# Reshaping a helical minibinder against an IrrE N-terminal-like domain

A phenylalanine, the last of three in a row, sat on a strand at the binding site of the target, an IrrE N-terminal-like domain-containing protein from Clostridia. The starting design was an 86-residue minibinder. All structures and binding outcomes described here were computed, not measured.

Target sequence: MTYIREAEKIANKYNTRNPVEIAKNMDISVVYLPFDELYGMACSLGKYRLIGVNSGLDEPIQRLVIAHELGHFVLHPEGNFFFILNETMFYSKFEYQANMFAIGLCYGEEVARYDYVREIASGKIENLCKIL

Starting binder: MSEIEKKIDEVIENQKKNVREKIKENPDPKLRYIILKAFFEAAVAPMSFFIKKLNFDPKLARKILDKVLEAYEEVKKELEEEEEEE

Modelled complex:
């Protein structure tokens, strides 16, 4: 629930739910790259923060990938590297939390609180596009 | 050692740690090599971004690439040794 509340705080702070605009406001660079095996990645090097997203994904999936990686910067600031595989199941608590952050950011706190949404957030990231 | 080089080493160590954990979690041998390739992609991807942010220092870019390749070969060798221990 904290991760959903943090998404709402970020959306209110920047007056937008668009993850690309939020990244810009947070001084996080978003680059689109022709990955073979990745959906996306997040990396920090000192004050410099980067989200890489697979340029071959449909735009709704790209948006959710960017929101997911933003979740890592907001919820897991001590980490400096994260990535999403095209065949990844979300095994870790940190990845689940980043997914719930993405749902809260993109779809709103009310949607993110539904029980069926928690089950979808444990699955593949493209399934998040089908929540609504 | 420069502050930037220390931070690069920390990122690479965490990259190796994360890759090793994902390999352990995914016992299918085919997925091991897919994960290793994804590590290389994710480690190389920020190169042009960091080159720009660091005022285009080719010597530092060379060091970063060398460190990434060393980390890749280290994990790859670990996978090959595991396969030989059948």
């Amino acid at each position: 629930m904290t991760y959903i509340r943090e998404a709402e705080k970020i959306a209110n702070k920047y007056n937008t739910r668009n993850p690309v605009e939020i990244a810009k406001n947070m001084d996080i660079s978003v680059v689109y790259l022709p990955f073979d095996e990745l959906y996306g990645m997040a990396c920090s090097l000192g004050k410099y923060r980067l989200i890489g997203v697979n340029s071959g994904l449909d735009e709704p999936i790209q948006r959710l990938v960017i929101a997911h990686e933003l979740g890592h910067f907001v919820l897991h600031p001590e980490g400096n590297f994260f990535f999403i595989l095209n065949e990844t199941m979300f095994y870790s608590k940190f990845e689940y939390q980043a997914n719930m952050f993405a749902i809260g950011l993109c779809y709103g706190e009310e949607v993110a609180r539904y029980d069926y949404v928690r089950e979808i957030a444990s699955g593949k990231i493209e399934n998040l596009c089908k929540i609504l | 050692m420069s502050e930037i080089e220390k931070k690069i080493d920390e990122v690479i160590e965490n990259q190796k740690k994360n890759v090793r954990e994902k390999i352990k979690e995914n016992p299918d041998p085919k997925l091991r090599y897919i994960i290793l390739k994804a590590f290389f992609e994710a480690a190389v991807a920020p190169m042009s971004f960091f080159i720009k942010k660091l005022n285009f220092d080719p010597k530092l870019a060379r060091k970063i690439l060398d460190k990434v390749l060393e980390a890749y070969e280290e994990v790859k060798k670990e996978l090959e040794e595991e396969e030989e221990e059948e």

The binder's first helix ran past target Leu45, Asn80 and Phe81. Its second reached from the target loop spanning Phe35 to Leu38 across to the strand residues Tyr48 and Leu50. Each round made substitutions in the current lead, the best binder so far.

## Round 1: Glu25 to Gln, Ala43 to Ser, Asp57 to Ser

Together, these substitutions were predicted to strengthen binding greatly. None of the original residues had steady target contacts, and afterwards only Gln25 grazed target Tyr91 and Ser92. Elsewhere, binder Asn18 and Lys22 engaged target Phe83, and binder Ala38 met target Leu85, although a salt bridge to target Glu37 disappeared. Shedding two negative charges may have suited a site with an acidic loop, but no substitution could be credited alone. All three were carried forward.

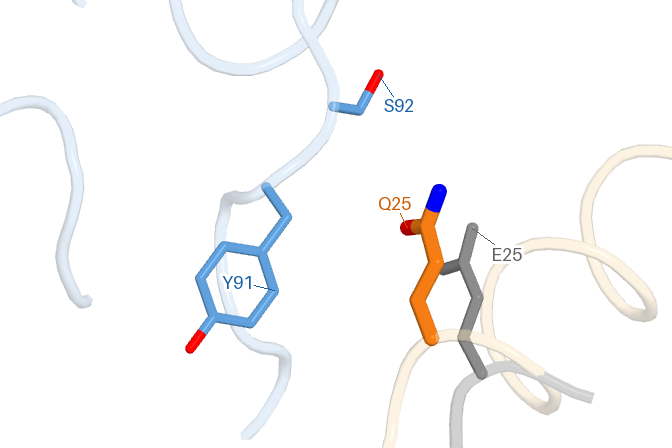
Glu25 to Gln near target Tyr91 and Ser92, with the old side chain gray, the new one orange and target residues blue. These views use one predicted model apiece and draw its polar contacts as dashes; the text counts only contacts that most of the models share.

## Round 2: Val11 to Asn, Lys22 to Gln, Phe49 to Ala

This variant was expected to bind worse than the current lead. Asn11 added hydrogen bonds to target Ser44 and Asn80, but Gln22 lacked lysine's bond to the target Phe83 backbone. Ala49 gave up the ring's packing against target Ser29 and Leu50. The losses apparently outweighed the new polar contacts.

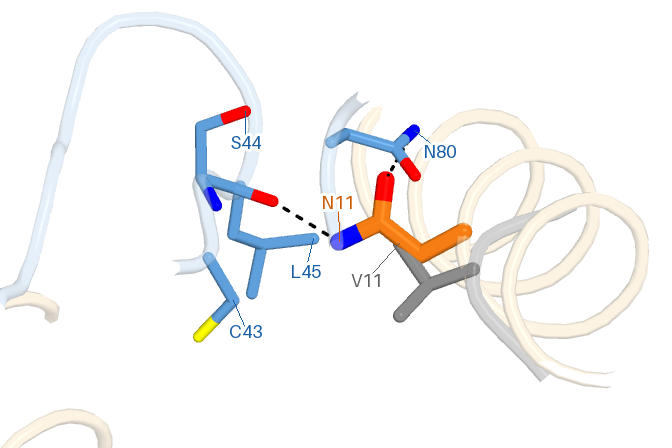
Val11 to Asn beside target Cys43, Ser44, Leu45 and Asn80.

## Round 3: Ala42 to Met

Predicted binding after Ala42 to Met was weaker. Both side chains reached from the second helix to target Leu38, Phe81 and Phe83, but with methionine, other binder contacts to target Cys43, Leu85 and the Phe83 backbone vanished. The extra bulk may have wedged the surfaces apart.

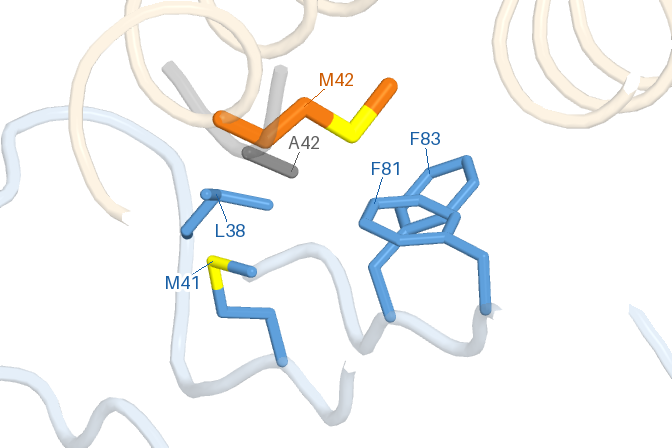
Ala42 to Met among target Leu38, Met41, Phe81 and Phe83.

## Round 4: Phe49 to Ser

The computed effect of Phe49 to Ser was reduced target engagement. Phenylalanine had rested against target Ser29 and Leu50, whereas serine only brushed target Val31, Tyr48 and Leu50. This strand surface seemed to need a large nonpolar side chain to cover it.

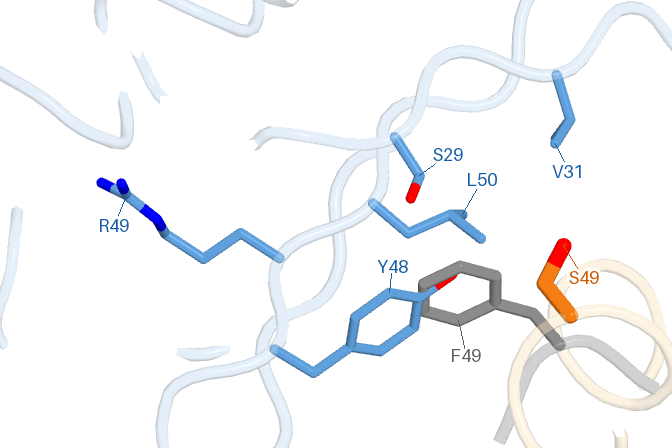
Phe49 to Ser facing target Ser29, Val31, Tyr48 and Leu50.

## Round 5: Phe49 to Lys

The binder with Phe49 to Lys fell far short of the current lead in predicted binding. It could not be placed reliably on the target, so its contacts were unknown. A flexible, charged chain was plausibly a poor replacement for a ring against target Leu50.

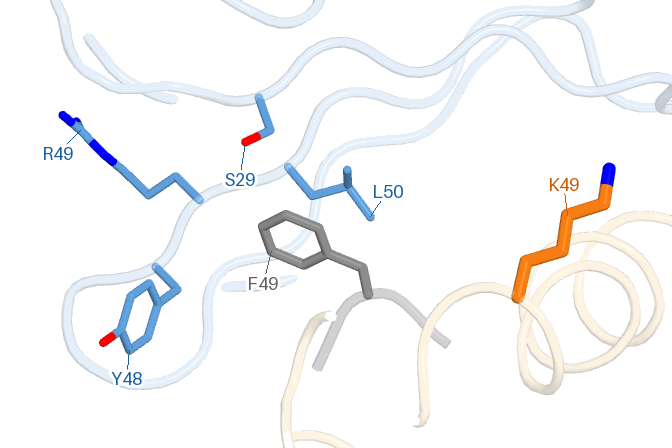
Phe49 to Lys, overlaid on the earlier pose, near target Ser29, Tyr48 and Leu50.

## Round 6: Ala42 to Glu

Ala42 to Glu was predicted to weaken binding sharply, and no trustworthy complex emerged. Alanine had nestled among target Leu38, Phe81 and Phe83, where burying a carboxylate would be costly. Taken with the methionine result, this suggested a need for both small size and nonpolar character.

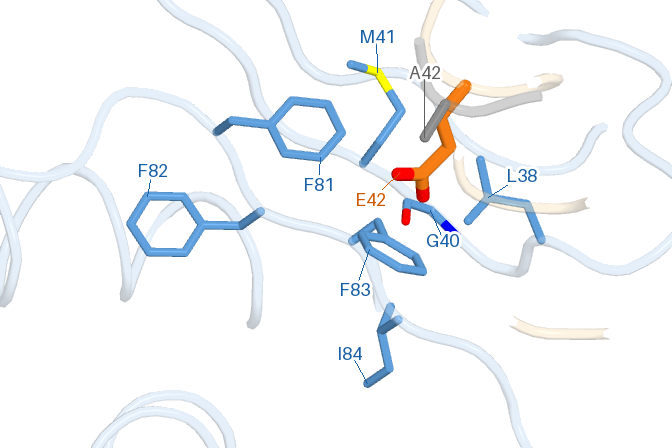
Ala42 to Glu, overlaid on the earlier pose, among target Leu38, Met41, Phe81 and Phe83.

## Round 7: Gln25 to Arg, Phe39 to Tyr, Glu41 to Ile

This variant was expected to bind far worse, and its placement was uncertain. In the current lead, Gln25 and Phe39 made little or no target contact, while Glu41 hydrogen-bonded to the backbone of target Asp36, Glu37 and Leu38. An isoleucine side chain cannot form such bonds, making it the likeliest, though unproven, cause.

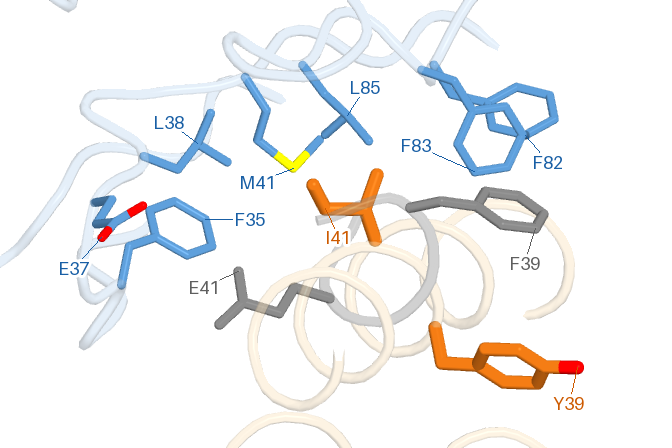
Glu41 to Ile and Phe39 to Tyr near target Phe35, Glu37, Leu38 and Phe83.

## Round 8: Lys53 to Trp

Modelled binding after Lys53 to Trp was much weaker. Lysine had lain against target Tyr48, but tryptophan found no steady partner. The binder shifted, its first helix gaining contacts with target Phe82 and losing others with Asn80 and Phe81. The rigid indole perhaps could not fit where a slender chain had.

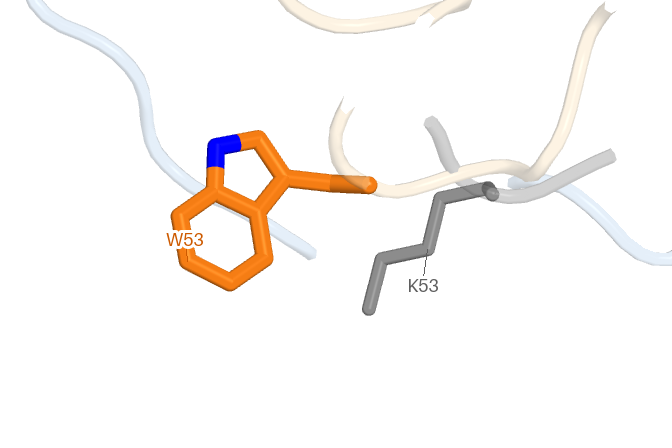
Lys53 to Trp, with the old binder overlaid on the new pose.

## Round 9: Lys22 to Leu, Pro46 to Val, Leu54 to Phe

The combined effect was a reduction in predicted engagement. Leu22 touched target Phe83 and Phe90 but lost the backbone hydrogen bond. Val46 added target Phe81 to proline's contacts, and Phe54 stayed on target Tyr48. Packing elsewhere slipped, including binder Ala42 against target Leu38, so the added hydrophobic contacts may have compromised the overall fit.

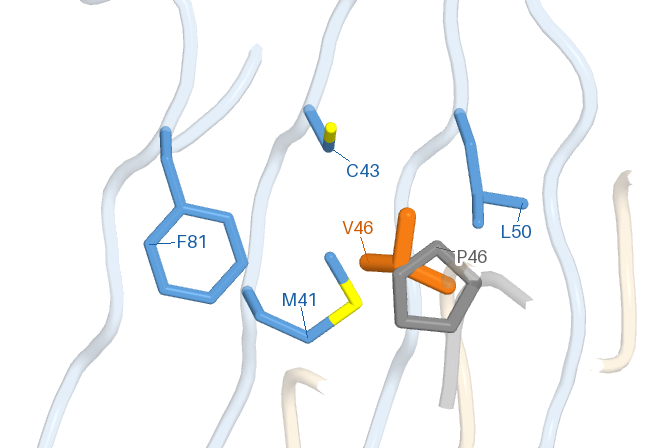
Pro46 to Val beside target Met41, Cys43, Leu50 and Phe81.

## Round 10: Leu31 to Val, Ile34 to Trp, Ala38 to Glu

This binder was predicted to underperform the current lead by a wide margin. Val31 lost target Glu87, Trp34 only skimmed target Glu37, and Glu38 kept target Leu38 but lost Leu85 as the binder moved. An acid at this largely nonpolar spot was one possible cause.

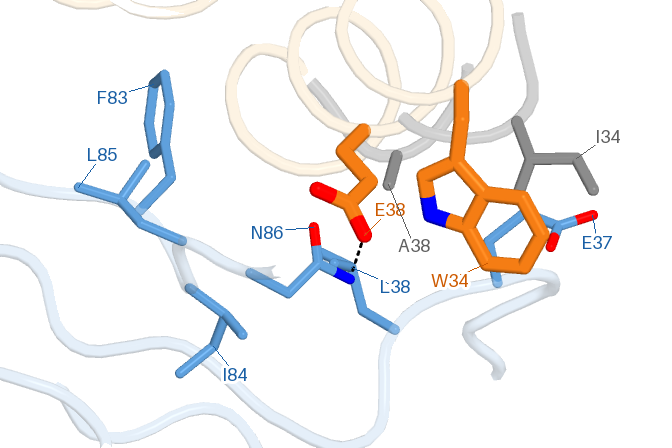
Ala38 to Glu and Ile34 to Trp near target Glu37, Leu38, Phe83 and Leu85.

## Round 11: Val11 to His

Val11 to His weakened computed binding. Histidine kept valine's contact with target Asn80 and also reached Phe81, but binder Asn18 parted from target Phe83, and binder Ala42 from target Leu38. The larger side chain may have disturbed the seating of both helices.

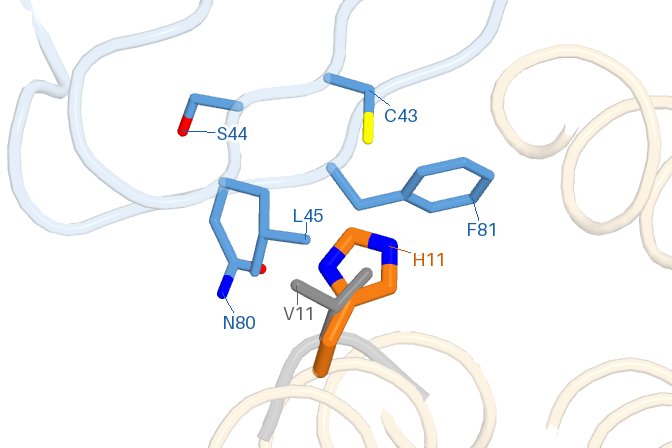
Val11 to His beside target Cys43, Asn80 and Phe81.

## Round 12: Lys7 to Leu

The Lys7 to Leu variant was expected to bind better. Lysine, early in the first helix, had scarcely reached target Leu45 and Gly46. Leucine settled against target Leu45, and binder Val11 gained target Cys43. Pairing two nonpolar side chains probably improved burial here, and this variant became the current lead.

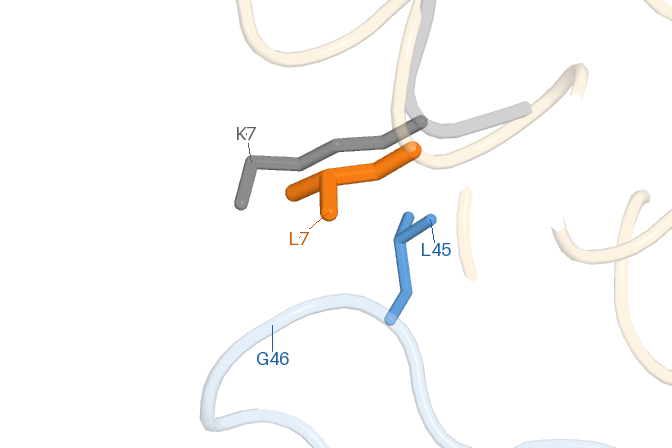
Lys7 to Leu next to target Leu45 and Gly46.

## Round 13: Glu41 to Gln, Phe49 to Arg, Phe56 to Tyr

Predicted binding after these substitutions was much weaker, with no dependable bound structure. Phe56, in a binder loop, had made no lasting contact. The other two removed the carboxylate that bonded to the target backbone and put a charge where a ring had covered target Val31 and Leu50. Either could have been responsible.

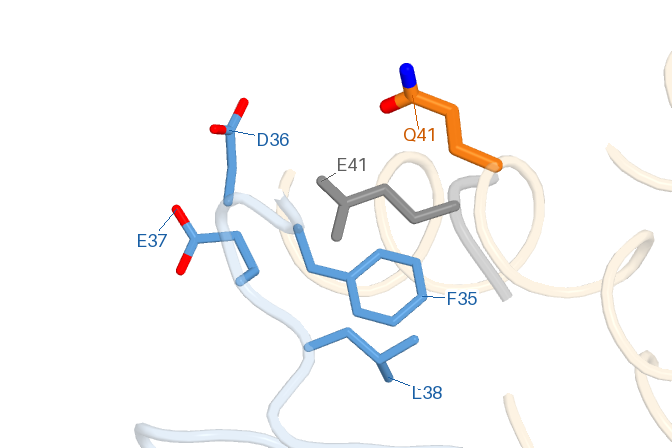
Glu41 to Gln, overlaid on the earlier pose, beside target Phe35, Asp36, Glu37 and Leu38.

## Round 14: Asn26 to Ser, Ala38 to Tyr, Phe49 to Tyr

Modelled engagement was reduced relative to the current lead. Tyr49 preserved the ring's packing and added a hydrogen bond to target Ser29. Tyr38 traded target Leu85 for Glu37, Leu38 and Asn86, while Ser26 lost faint contacts with a target loop. Crowding at binder position 38 might have masked any benefit from Tyr49.

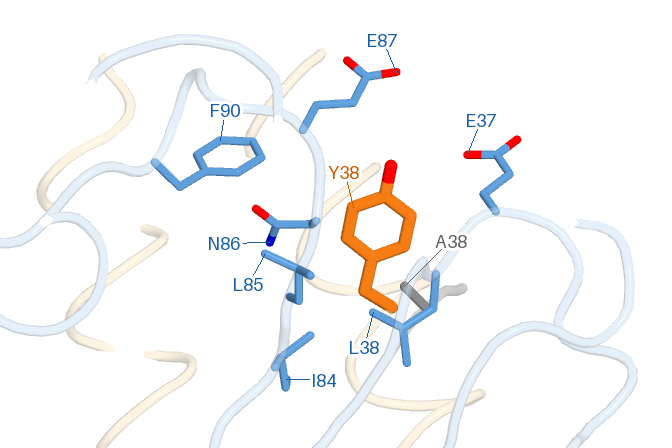
Ala38 to Tyr among target Glu37, Leu38, Leu85 and Asn86.

## Round 15: Val19 to Thr

The binder with Val19 to Thr was predicted to outbind the current lead, and replaced it. Valine had packed against target Phe83 from the first helix, while threonine made only glancing contact. Binder Glu41 no longer sat close to the like charge of target Asp36, which may have helped, but the local contacts did not explain the gain.

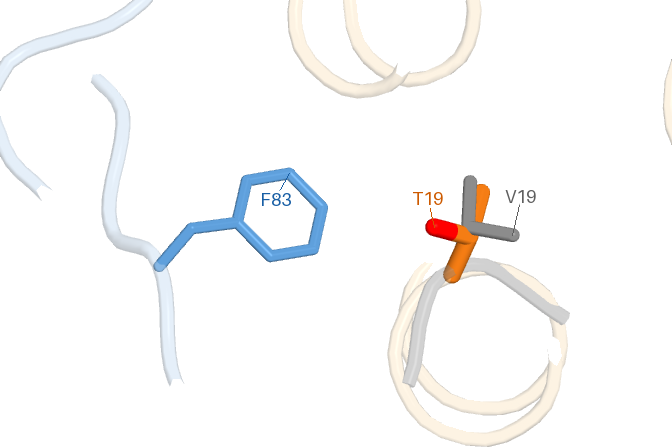
Val19 to Thr beside target Phe83.

## Round 16: Lys22 to Phe, Gln25 to Phe, Ala38 to Trp

These three aromatic substitutions greatly weakened predicted binding. Phe22 spread across target Phe83, Leu85, Thr88 and Phe90 but forfeited the backbone hydrogen bond, and Phe25 held target Phe90 more loosely than glutamine had. Trp38 retained most of alanine's partners, yet binder Ala42 lost target Leu38 and Phe83, as though bulk had propped the helix away.

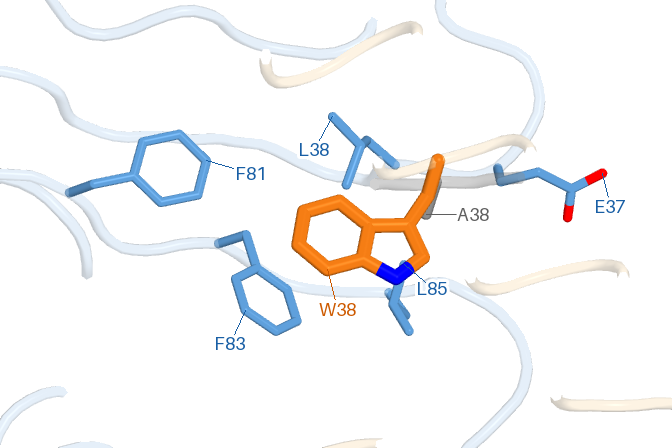
Ala38 to Trp among target Glu37, Leu38, Phe81, Phe83 and Leu85.

## Round 17: Leu7 to Lys, Lys22 to Arg, Gln25 to Glu

This variant was expected to bind worse. Arg22 kept lysine's packing and hydrogen bond with target Phe83. The other substitutions restored starting residues: Lys7 exchanged target Leu45 for Gly46, and Glu25 lost target Phe90. Those reversions seemed the likelier cause, consistent with the earlier gain from Leu7 alone.

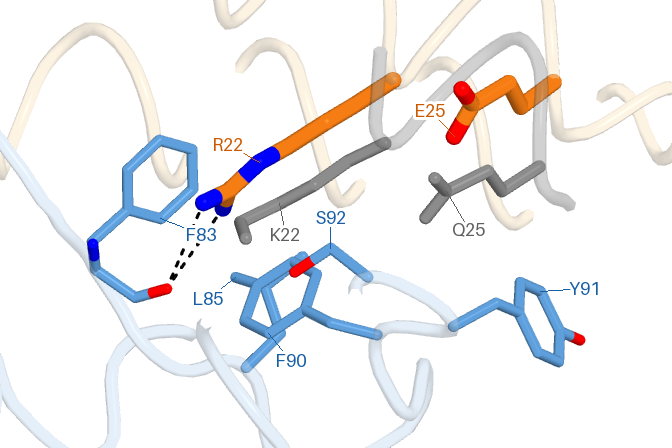
Lys22 to Arg and Gln25 to Glu near target Phe83, Leu85, Phe90 and Tyr91.

## Round 18: Gln15 to Asn, Lys37 to Leu, Phe39 to Tyr

Computed binding after these substitutions was far weaker. Asn15 still met target Phe81, and Tyr39 lost only a slight touch on target Phe83. Leu37 gave up the salt bridge to target Glu37, while binder Glu41 lost its bond to target Leu38 and approached Asp36. Lysine may have offset the negative charge gathered there, though it was never replaced alone.

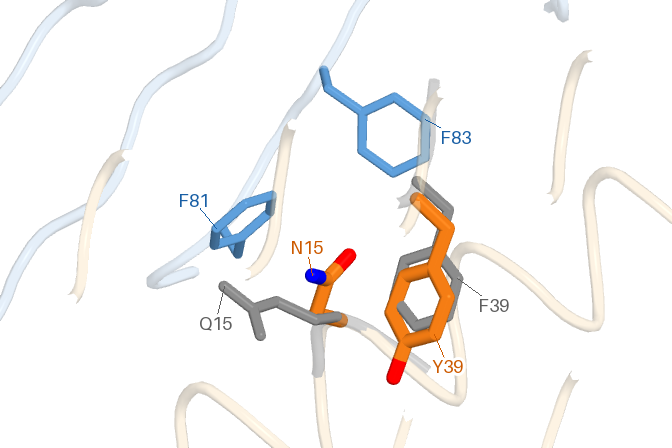
Gln15 to Asn and Phe39 to Tyr near target Phe81 and Phe83.

## Round 19: Ile35 to Phe, Glu41 to Lys, Phe49 to Tyr

This binder trailed the current lead badly in predicted binding and had no credible placement. Ile35 had only grazed target Phe83 and Leu85, and Tyr49 had previously preserved packing. Suspicion therefore fell on Lys41, whose side chain could not accept backbone hydrogen bonds as glutamate's could, however well its charge matched the target's acidic loop.

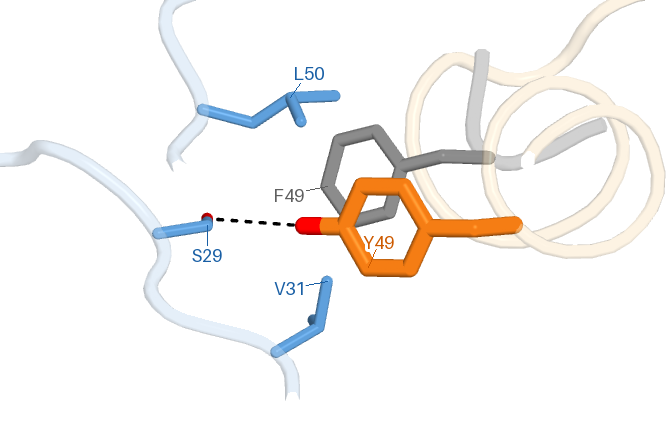
Phe49 to Tyr facing target Ser29, Val31 and Leu50.

## The final design

The best design was the lead from round 15, with predicted binding far better than at the start. It carried Lys7 to Leu, Val19 to Thr, Glu25 to Gln, Ala43 to Ser and Asp57 to Ser.

Final binder: MSEIEKLIDEVIENQKKNTREKIKQNPDPKLRYIILKAFFEASVAPMSFFIKKLNFSPKLARKILDKVLEAYEEVKKELEEEEEEE

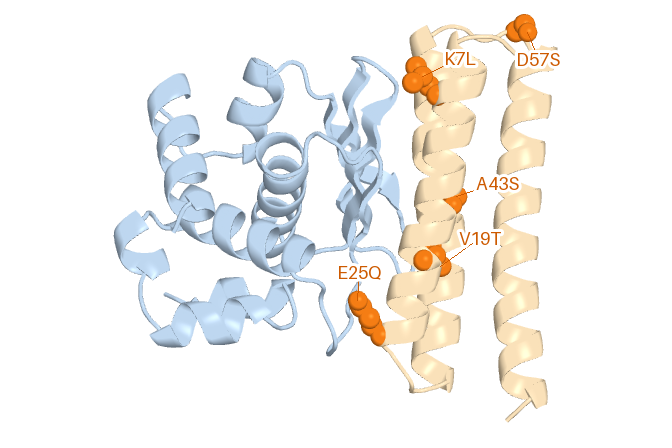
The final complex, with the target pale blue, the binder pale orange and side chains that differ from the start as orange spheres.

## What this target wanted from a binder

On the first helix, the predictions favored nonpolar Leu7 against target Leu45, compact Val11, and threonine over valine at position 19. Polar side chains supplied hydrogen bonds: binder Asn14 to target Asn80, and binder Asn18 and Lys22 to the backbone of target Phe81 and Phe83.

On the second helix, they favored small Ala38 and Ala42 against the hydrophobic patch around target Leu38 and Phe83, aromatic Phe49 over target Val31 and Leu50, and slender Lys53 along target Tyr48. The target's acidic loop appeared best served by binder Glu41 bonding to its backbone and binder Lys37 pairing with target Glu37. The evidence for binder positions 22, 37, 38 and 41 came only from combined substitutions.

The predictions argued against bulk or charge at the two alanines, a small or charged residue at binder position 49, tryptophan at 53, and trading backbone hydrogen bonds for more hydrophobic contact.